Mutations in a minibinder designed against an RSAM target protein of the CGCGG family

The target was an RSAM target protein of the CGCGG family, possibly a single domain of it.

Target sequence: MTSAHDHADENAEPVADDVHENSWSANLELPEHADDRDLLVEEAITAVERTASGYHVNLVTHEAHGHPSDSLYDELEAAFEDVEYEHVDQCGCGGHVVRVQV

Starting binder sequence: DLLGVVKIVAEYMGIEDLKDAEYILTNLFPSNVIKRLLRIYDRLKREGKSEEEIKEAIFKYMAEMPSVIEHNLKEFKEIKANN

Backbone model:
């Protein structure tokens, strides 16, 4: 009851409230991302928007959505003109890391 | 209260230098993760929970973002090697 409630509260908040004036990693590997690809994409776009020019954000995705090239790249290109990104790594737990240069 | 969170997170990540753990937490993690960690710590402290109980709650939360943690540790290692 309490632990599930705590996760639900955290999961209802955006990935970032403020613009990050540093290079950082956006947590897109939560259970709600695994169950909702549209939410993952929406929060990926938000994470890029919340990154100051000259820094990067690492989009850390849930393995359930497969390789980011399946759809995430197209969504980033649709949302941002001339976006620069690369697949950096797949972590031992299965999450992929896509670095978006802002 | 930030120091309390940093000590617990440092233990989870296996970082011995608290300055390093603080840098990773405050610079590489999403701001909402930091806010959640502080809320967990402060809430359980107000409820009179032990430091061990607080640590268990934070460890449970950290376990939900294993790829973020792994990547942040790798990125920090690169930052440190370049400085």
């Amino acid at each position: 009851m309490t632990s599930a409630h705590d996760h639900a509260d955290e999961n209802a908040e955006p990935v970032a409230d403020d613009v990050h004036e540093n290079s950082w990693s956006a947590n897109l590997e939560l259970p709600e991302h695994a169950d909702d690809r549209d939410l993952l994409v929406e929060e990926a776009i938000t994470a890029v928007e919340r990154t100051a020019s000259g820094y990067h954000v690492n989009l850390v995705t849930h393995e359930a959505h497969g390789h980011p090239s399946d759809s995430l790249y197209d969504e980033l290109e649709a949302a941002f003109e001339d976006v620069e990104y690369e697949h950096v790594d797949q972590c031992g737990c299965g999450g992929h890391v896509v670095r978006v240069q802002v | 209260d930030l120091l309390g969170v940093v000590k617990i997170v440092a233990e989870y990540m296996g970082i011995e230098d608290l300055k390093d753990a603080e840098y990773i937490l405050t610079n590489l993690f999403p701001s909402n993760v930091i806010k959640r960690l502080l809320r967990i710590y402060d809430r359980l402290k107000r409820e009179g929970k032990s430091e061990e109980e607080i640590k268990e709650a934070i460890f449970k939360y950290m376990a939900e973002m294993p790829s973020v943690i792994e990547h942040n540790l790798k990125e920090f290692k690169e930052i440190k090697a370049n400085n």

All structures and binding outcomes below were computed, and no measured affinities support them.

The first candidate changed the starting binder, the initial baseline, by L to T at position 28, P to T at 30 and N to M at 32. Predicted affinity weakened. In the baseline, L28 had paired its backbone with target S25, the loop residue P30 had rested on target W24, S25 and A26, and N32 had contacted target P14 and V15. No reliable binding pose emerged, and the loss could not be assigned to any one mutation.

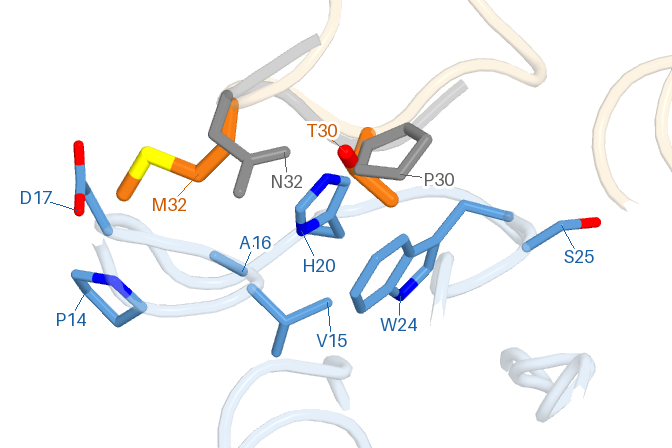
Binder P30T and N32M, overlaid on the baseline pose near target P14, V15, W24 and S25, with old side chains gray, new ones orange and target residues blue. Here and below, any dashes link polar atoms that lie close in one sampled model; only those that persist from model to model count as bonds in the text.

With Y to S at position 61, M to Y at 65 and H to Y at 71, the modelled variant was seemingly no different as a binder. Position 61 had no persistent target contact in either form. Y65 added target L30 to the existing contact with E29, while Y71 stayed against target V97 and moved its hydrogen bond from N58 to D89. Gains and losses may have balanced, and the baseline was kept.

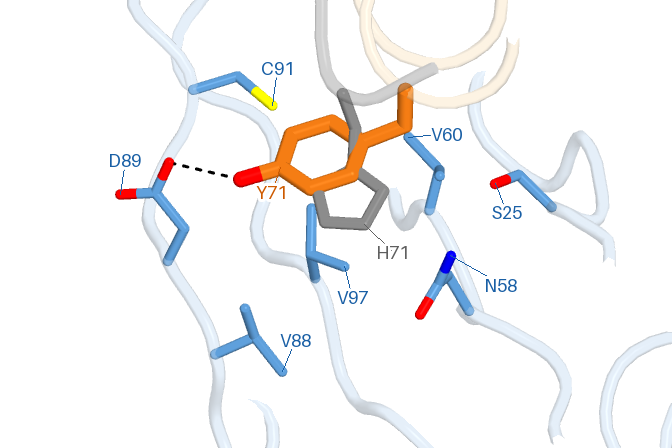
Binder H71Y with target N58, D89 and V97.

Should R to I at position 39 and K to A at 74 be adopted, the target was predicted to be held about equally tightly. The mutations removed salt bridges to target E13 and D89, respectively, and neither new residue made a lasting contact. These charge pairs therefore seemed dispensable here, as solvent-exposed ones often are. The baseline stood.

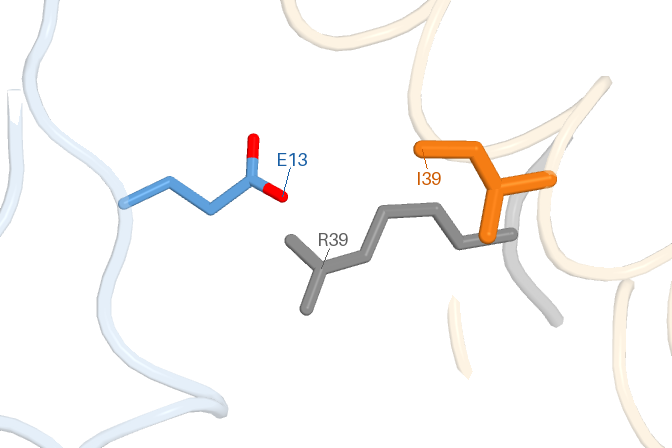
Binder R39I with target E13.

P to I at position 66 appeared to impair predicted binding. P66, at the start of helix 5, had lain against target C93, and the variant could not be placed on the target with confidence. Proline restricts the backbone and suits a helix's first turn, so it may have positioned the neighbouring binder S67 and V68 for their hydrogen bonds to target E29.

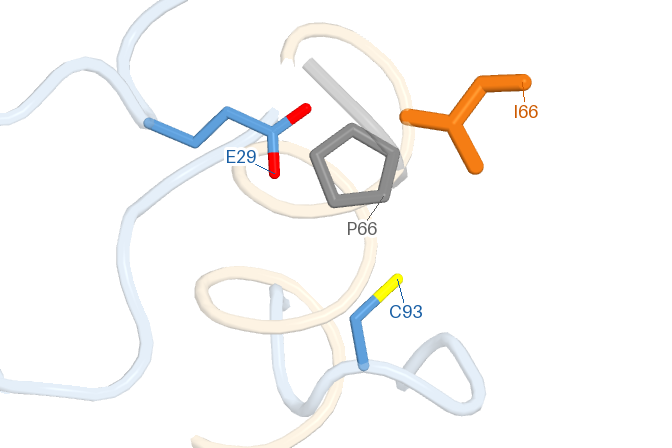
Binder P66I, overlaid on the baseline pose beside target E29 and C93.

The computed outcome of S to T at position 31, E to K at 64 and P to E at 66 was a less stable complex. S31 had made a backbone hydrogen bond to target H20, and E64 had only grazed target E29 and L30. Again no dependable pose was found. Losing P66 might have sufficed, given the preceding candidate, and the mutations were discarded.

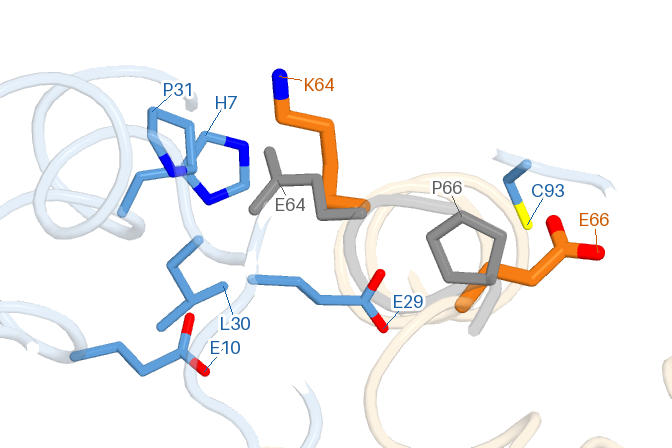
Binder E64K and P66E, overlaid on the baseline pose near target E29, L30, P31 and C93.

V to T at position 33 improved predicted affinity and was carried into the baseline. The mutation put a hydroxyl in place of a methyl group in helix 3. Neither residue made steady contact with the target, so the contacts did not explain the gain.

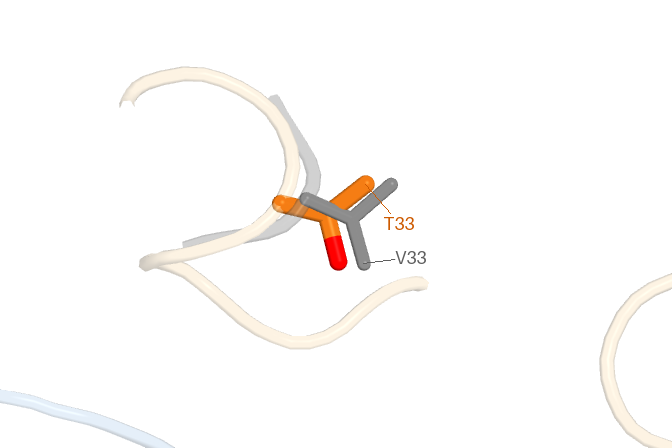
Binder V33T, with no target residue near enough to be drawn.

Modelled with P to R at position 30 and E to K at 75, the next variant was seemingly a much weaker binder. P30 had nestled against target V15 and W24 through N27, and E75 had hydrogen-bonded to target H56 and N58. No credible pose remained. A long, charged arginine may have fitted poorly where the compact ring sat, although the charge reversal at 75 could also have contributed.

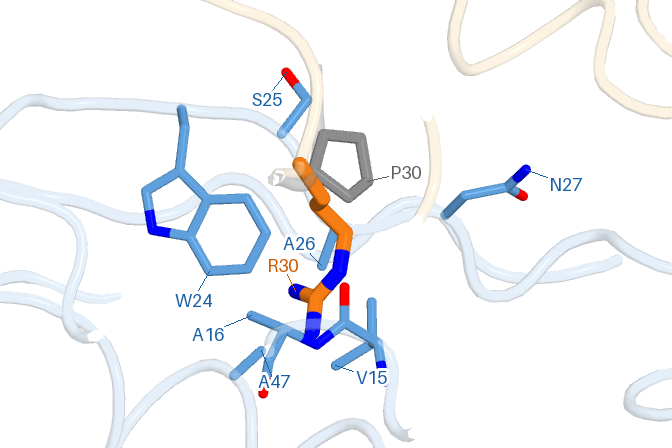
Binder P30R, overlaid on the baseline pose among target V15, W24, S25, A26 and N27.

With M to F at position 65 and E to K at 70, the target was expected to be held more tightly, and both mutations joined the baseline. M65, in the loop before helix 5, had touched only target E29, whereas F65 spread across N27, E29 and L30. K70 remained against target C91 but gave up a hydrogen bond to the G92 backbone. Broader aromatic packing or added positive charge near an acidic target could have helped; the two were not separated.

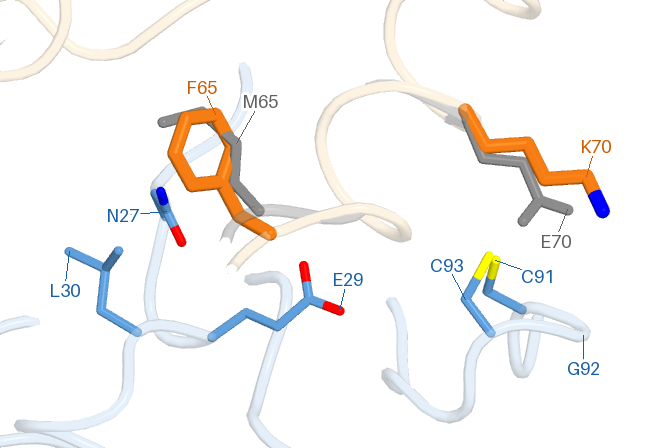
Binder M65F and E70K with target N27, E29, L30, C91 and G92.

E to P at position 75 appeared in the model to impair binding and was dropped. The hydrogen bond to target N58 disappeared, as did the distant backbone pairing of binder L28 with target S25, despite new bonds to target N27. Proline within helix 5 may have distorted it and shifted the binder.

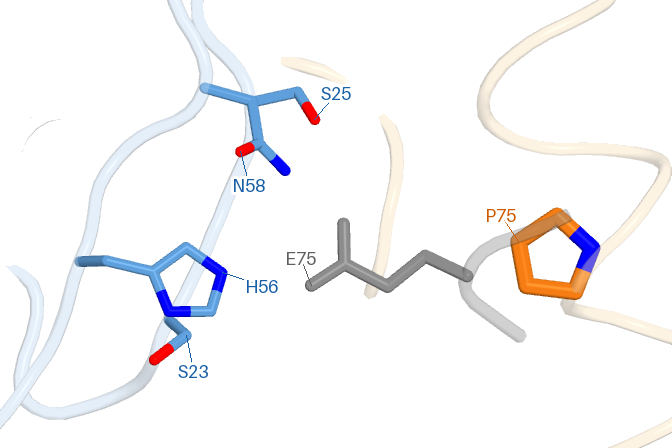
Binder E75P with target S23, S25, H56 and N58.

Together, L to F at position 28, N to A at 32 and I to V at 34 greatly stabilized the predicted complex and became the new baseline. F28 retained the backbone pairing with target S25, and position 34 stayed out of steady contact. A32 exchanged a hydrogen bond to the target P14 backbone for one from its own backbone to D17, and lay against V15 and D17. Binder S31 gained hydrogen bonds to target D17 and D18, while binder K35 lost its salt bridge to D17. The small alanine may have let this acidic loop settle against the start of helix 3, though no mutation was tested alone.

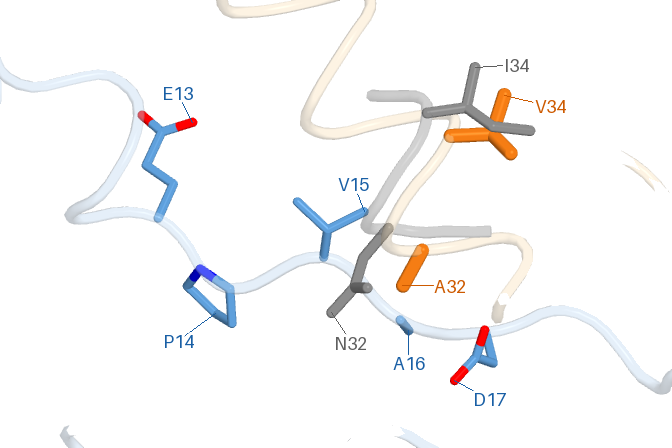
Binder N32A and I34V beside target P14, V15, A16 and D17.

P to W at position 66 sharply weakened predicted affinity and was rejected. Proline had fitted against target E29 and C93, and tryptophan yielded no trustworthy pose. As with isoleucine, hydrophobic bulk apparently could not substitute for proline's shape and rigidity.

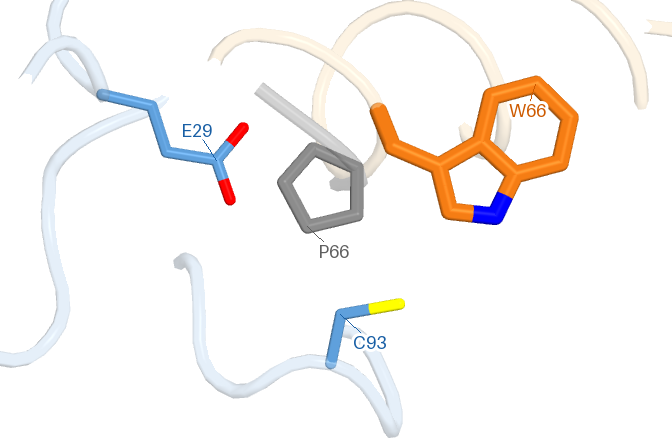
Binder P66W, overlaid on the baseline pose beside target E29 and C93.

The variant with F to S at position 28 and P to N at 66 was modelled as a far weaker binder and was set aside. S28 kept the backbone pairing with target S25, and N66 still touched target C93 and made a backbone hydrogen bond to E29. These largely preserved contacts explained little, but the result agreed with the earlier replacements of P66.

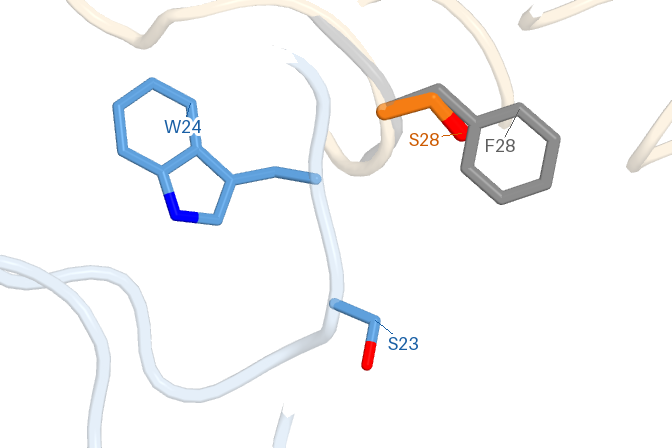
Binder F28S with target S23 and W24.

Were I to R at position 40 adopted, the target would be held much more weakly, according to the prediction. R40, in helix 3, added a salt bridge to the existing contact with target E10, and binder K35 regained its bridge to target D17. However, binder S31 and A32 lost backbone hydrogen bonds to D17, and S31 its bond to D18. That network seemed worth more than the added charge pairs, and I40 was retained.

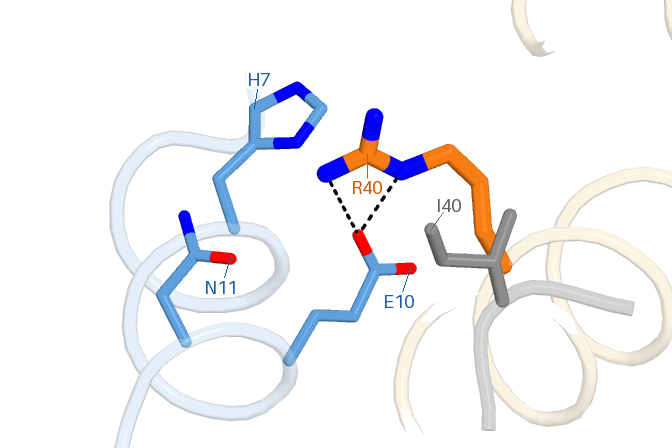
Binder I40R with target H7, E10 and N11.

R to V at position 36, R to L at 43 and E to W at 64 appeared to impair modelled binding severely. V36 settled against target V15, which arginine had only brushed, and W64 contacted target P31 as glutamate had. L43 lost the salt bridge and packing with target E10, from which binder I40 also withdrew. Releasing E10 was a plausible but unproven cause, and the baseline was unchanged.

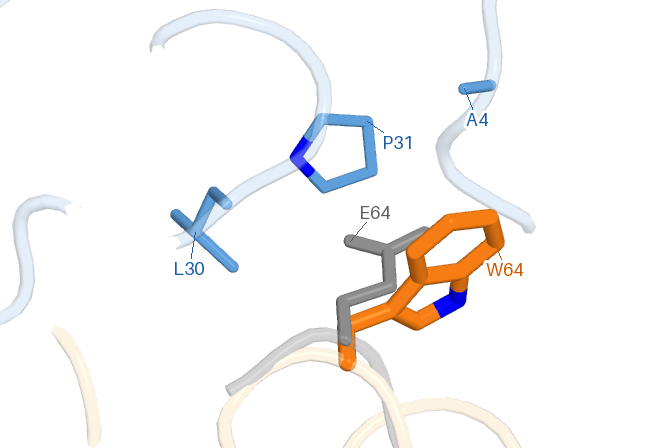
Binder E64W with target A4, L30 and P31.

The predicted effect of A to R at position 32, Y to F at 61 and H to F at 71 was to destabilize the complex, and none was kept. R32 formed salt bridges with target D17 and E43 but left V15, and position 61 still only skimmed target L30. F71 extended to target V88 and D89 but could not reproduce histidine's hydrogen bond to N58. Binder R43 also lost its bridge to target E10. The added contacts apparently did not offset these losses.

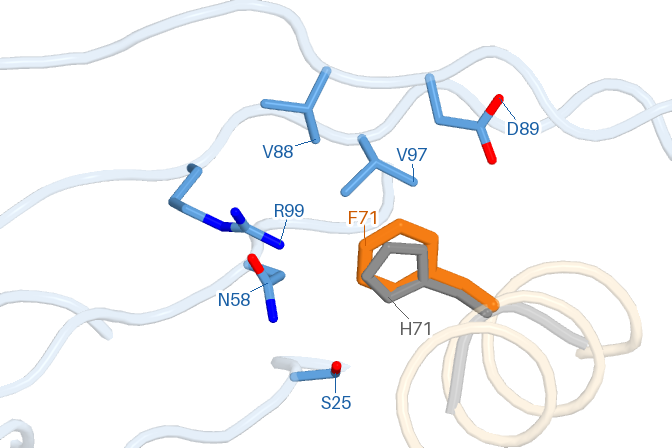
Binder H71F with target N58, V88, D89 and V97.

A to I at position 32 with E to K at 64 markedly weakened predicted affinity and was not adopted. I32 kept the backbone bond to target D17 but lost V15, and K64 made only glancing contact with target P31. Binder F65 and P66 slipped from target L30 and E29, respectively. The branched isoleucine may have crowded the loop, although K64 had also appeared in an earlier weaker candidate.

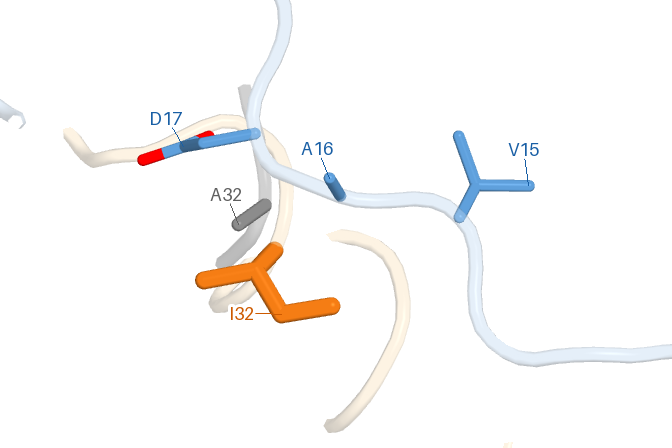
Binder A32I with target V15, A16 and D17.

Carrying F to W at position 28 and R to F at 43, the modelled variant seemed a much weaker binder, leaving the baseline in place. W28 preserved the backbone pairing with target S25, but F43 abandoned target E10, and binder S31 lost its hydrogen bonds to target D17 and D18. Either mutation could have displaced helix 3.

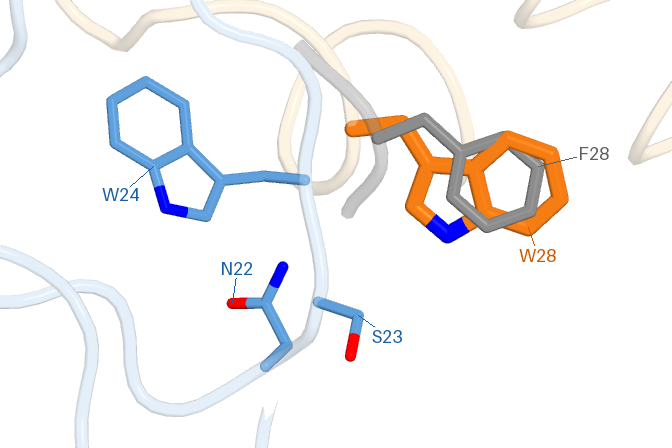
Binder F28W with target N22, S23 and W24.

With N to T at position 27, the target was expected to be held more weakly, so N27 stayed. T27, in helix 2, kept the backbone hydrogen bond to target N22 and added packing there. Farther away, binder K35 left target V15, binder I40 left target E10, and R43 lost its salt bridge to E10, suggesting a shift of helix 3.

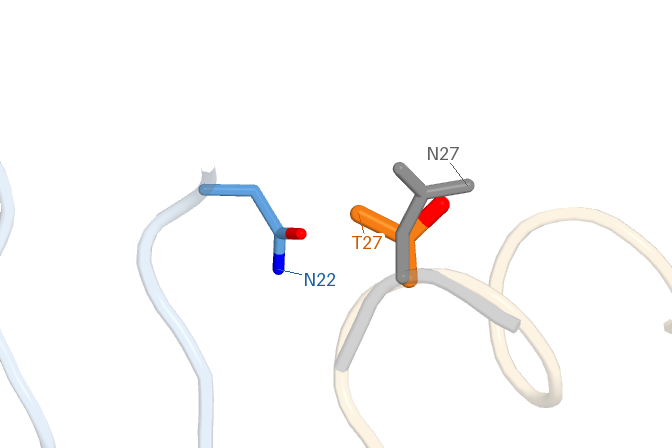
Binder N27T with target N22.

The best design overall carried F28, A32, T33, V34, F65 and K70, and was predicted to bind far better than the starting design, with a confidently modelled interface.

Final binder sequence: DLLGVVKIVAEYMGIEDLKDAEYILTNFFPSATVKRLLRIYDRLKREGKSEEEIKEAIFKYMAEFPSVIKHNLKEFKEIKANN

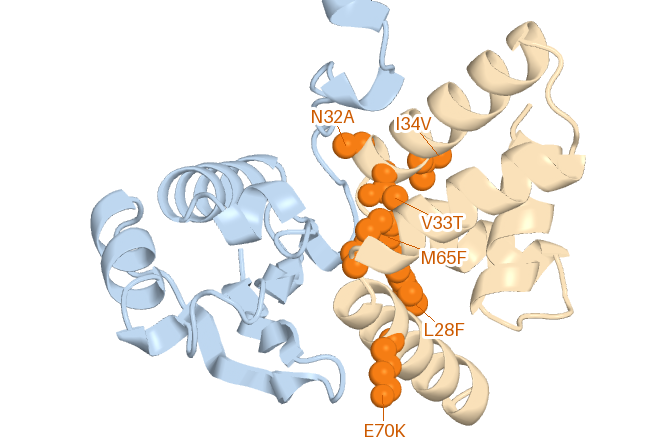
The final complex, with the target pale blue, the binder pale orange and side chains differing from the start shown as orange spheres.

Overall, the predictions favored a binder whose N27 and F28 made backbone hydrogen bonds to target N22 and S25, with a compact P30 against target W24 through N27. They favored small residues, S31 and A32, at the target's V15 to H20 loop, and hydrophobic I40 with positive R43 at target E10. On the other side, the preferred arrangement placed aromatic F65 over target N27, E29 and L30, and rigid P66 ahead of S67 and V68, which hydrogen-bonded to target E29. K70 lay on target C91 and C93, and polar H71 and E75 engaged target N58. Threonine at 33 helped without touching the target. Several of these preferences rested on combined mutations.

The predictions argued against replacing P66, and against threonine at 27, arginine at 40 or proline at 75. Less directly, they disfavored replacing P30 or R43 and enlarging A32. The salt bridges from binder R39 and K74 seemed expendable, and new charge pairs did not pay off when established contacts along helix 3 were lost.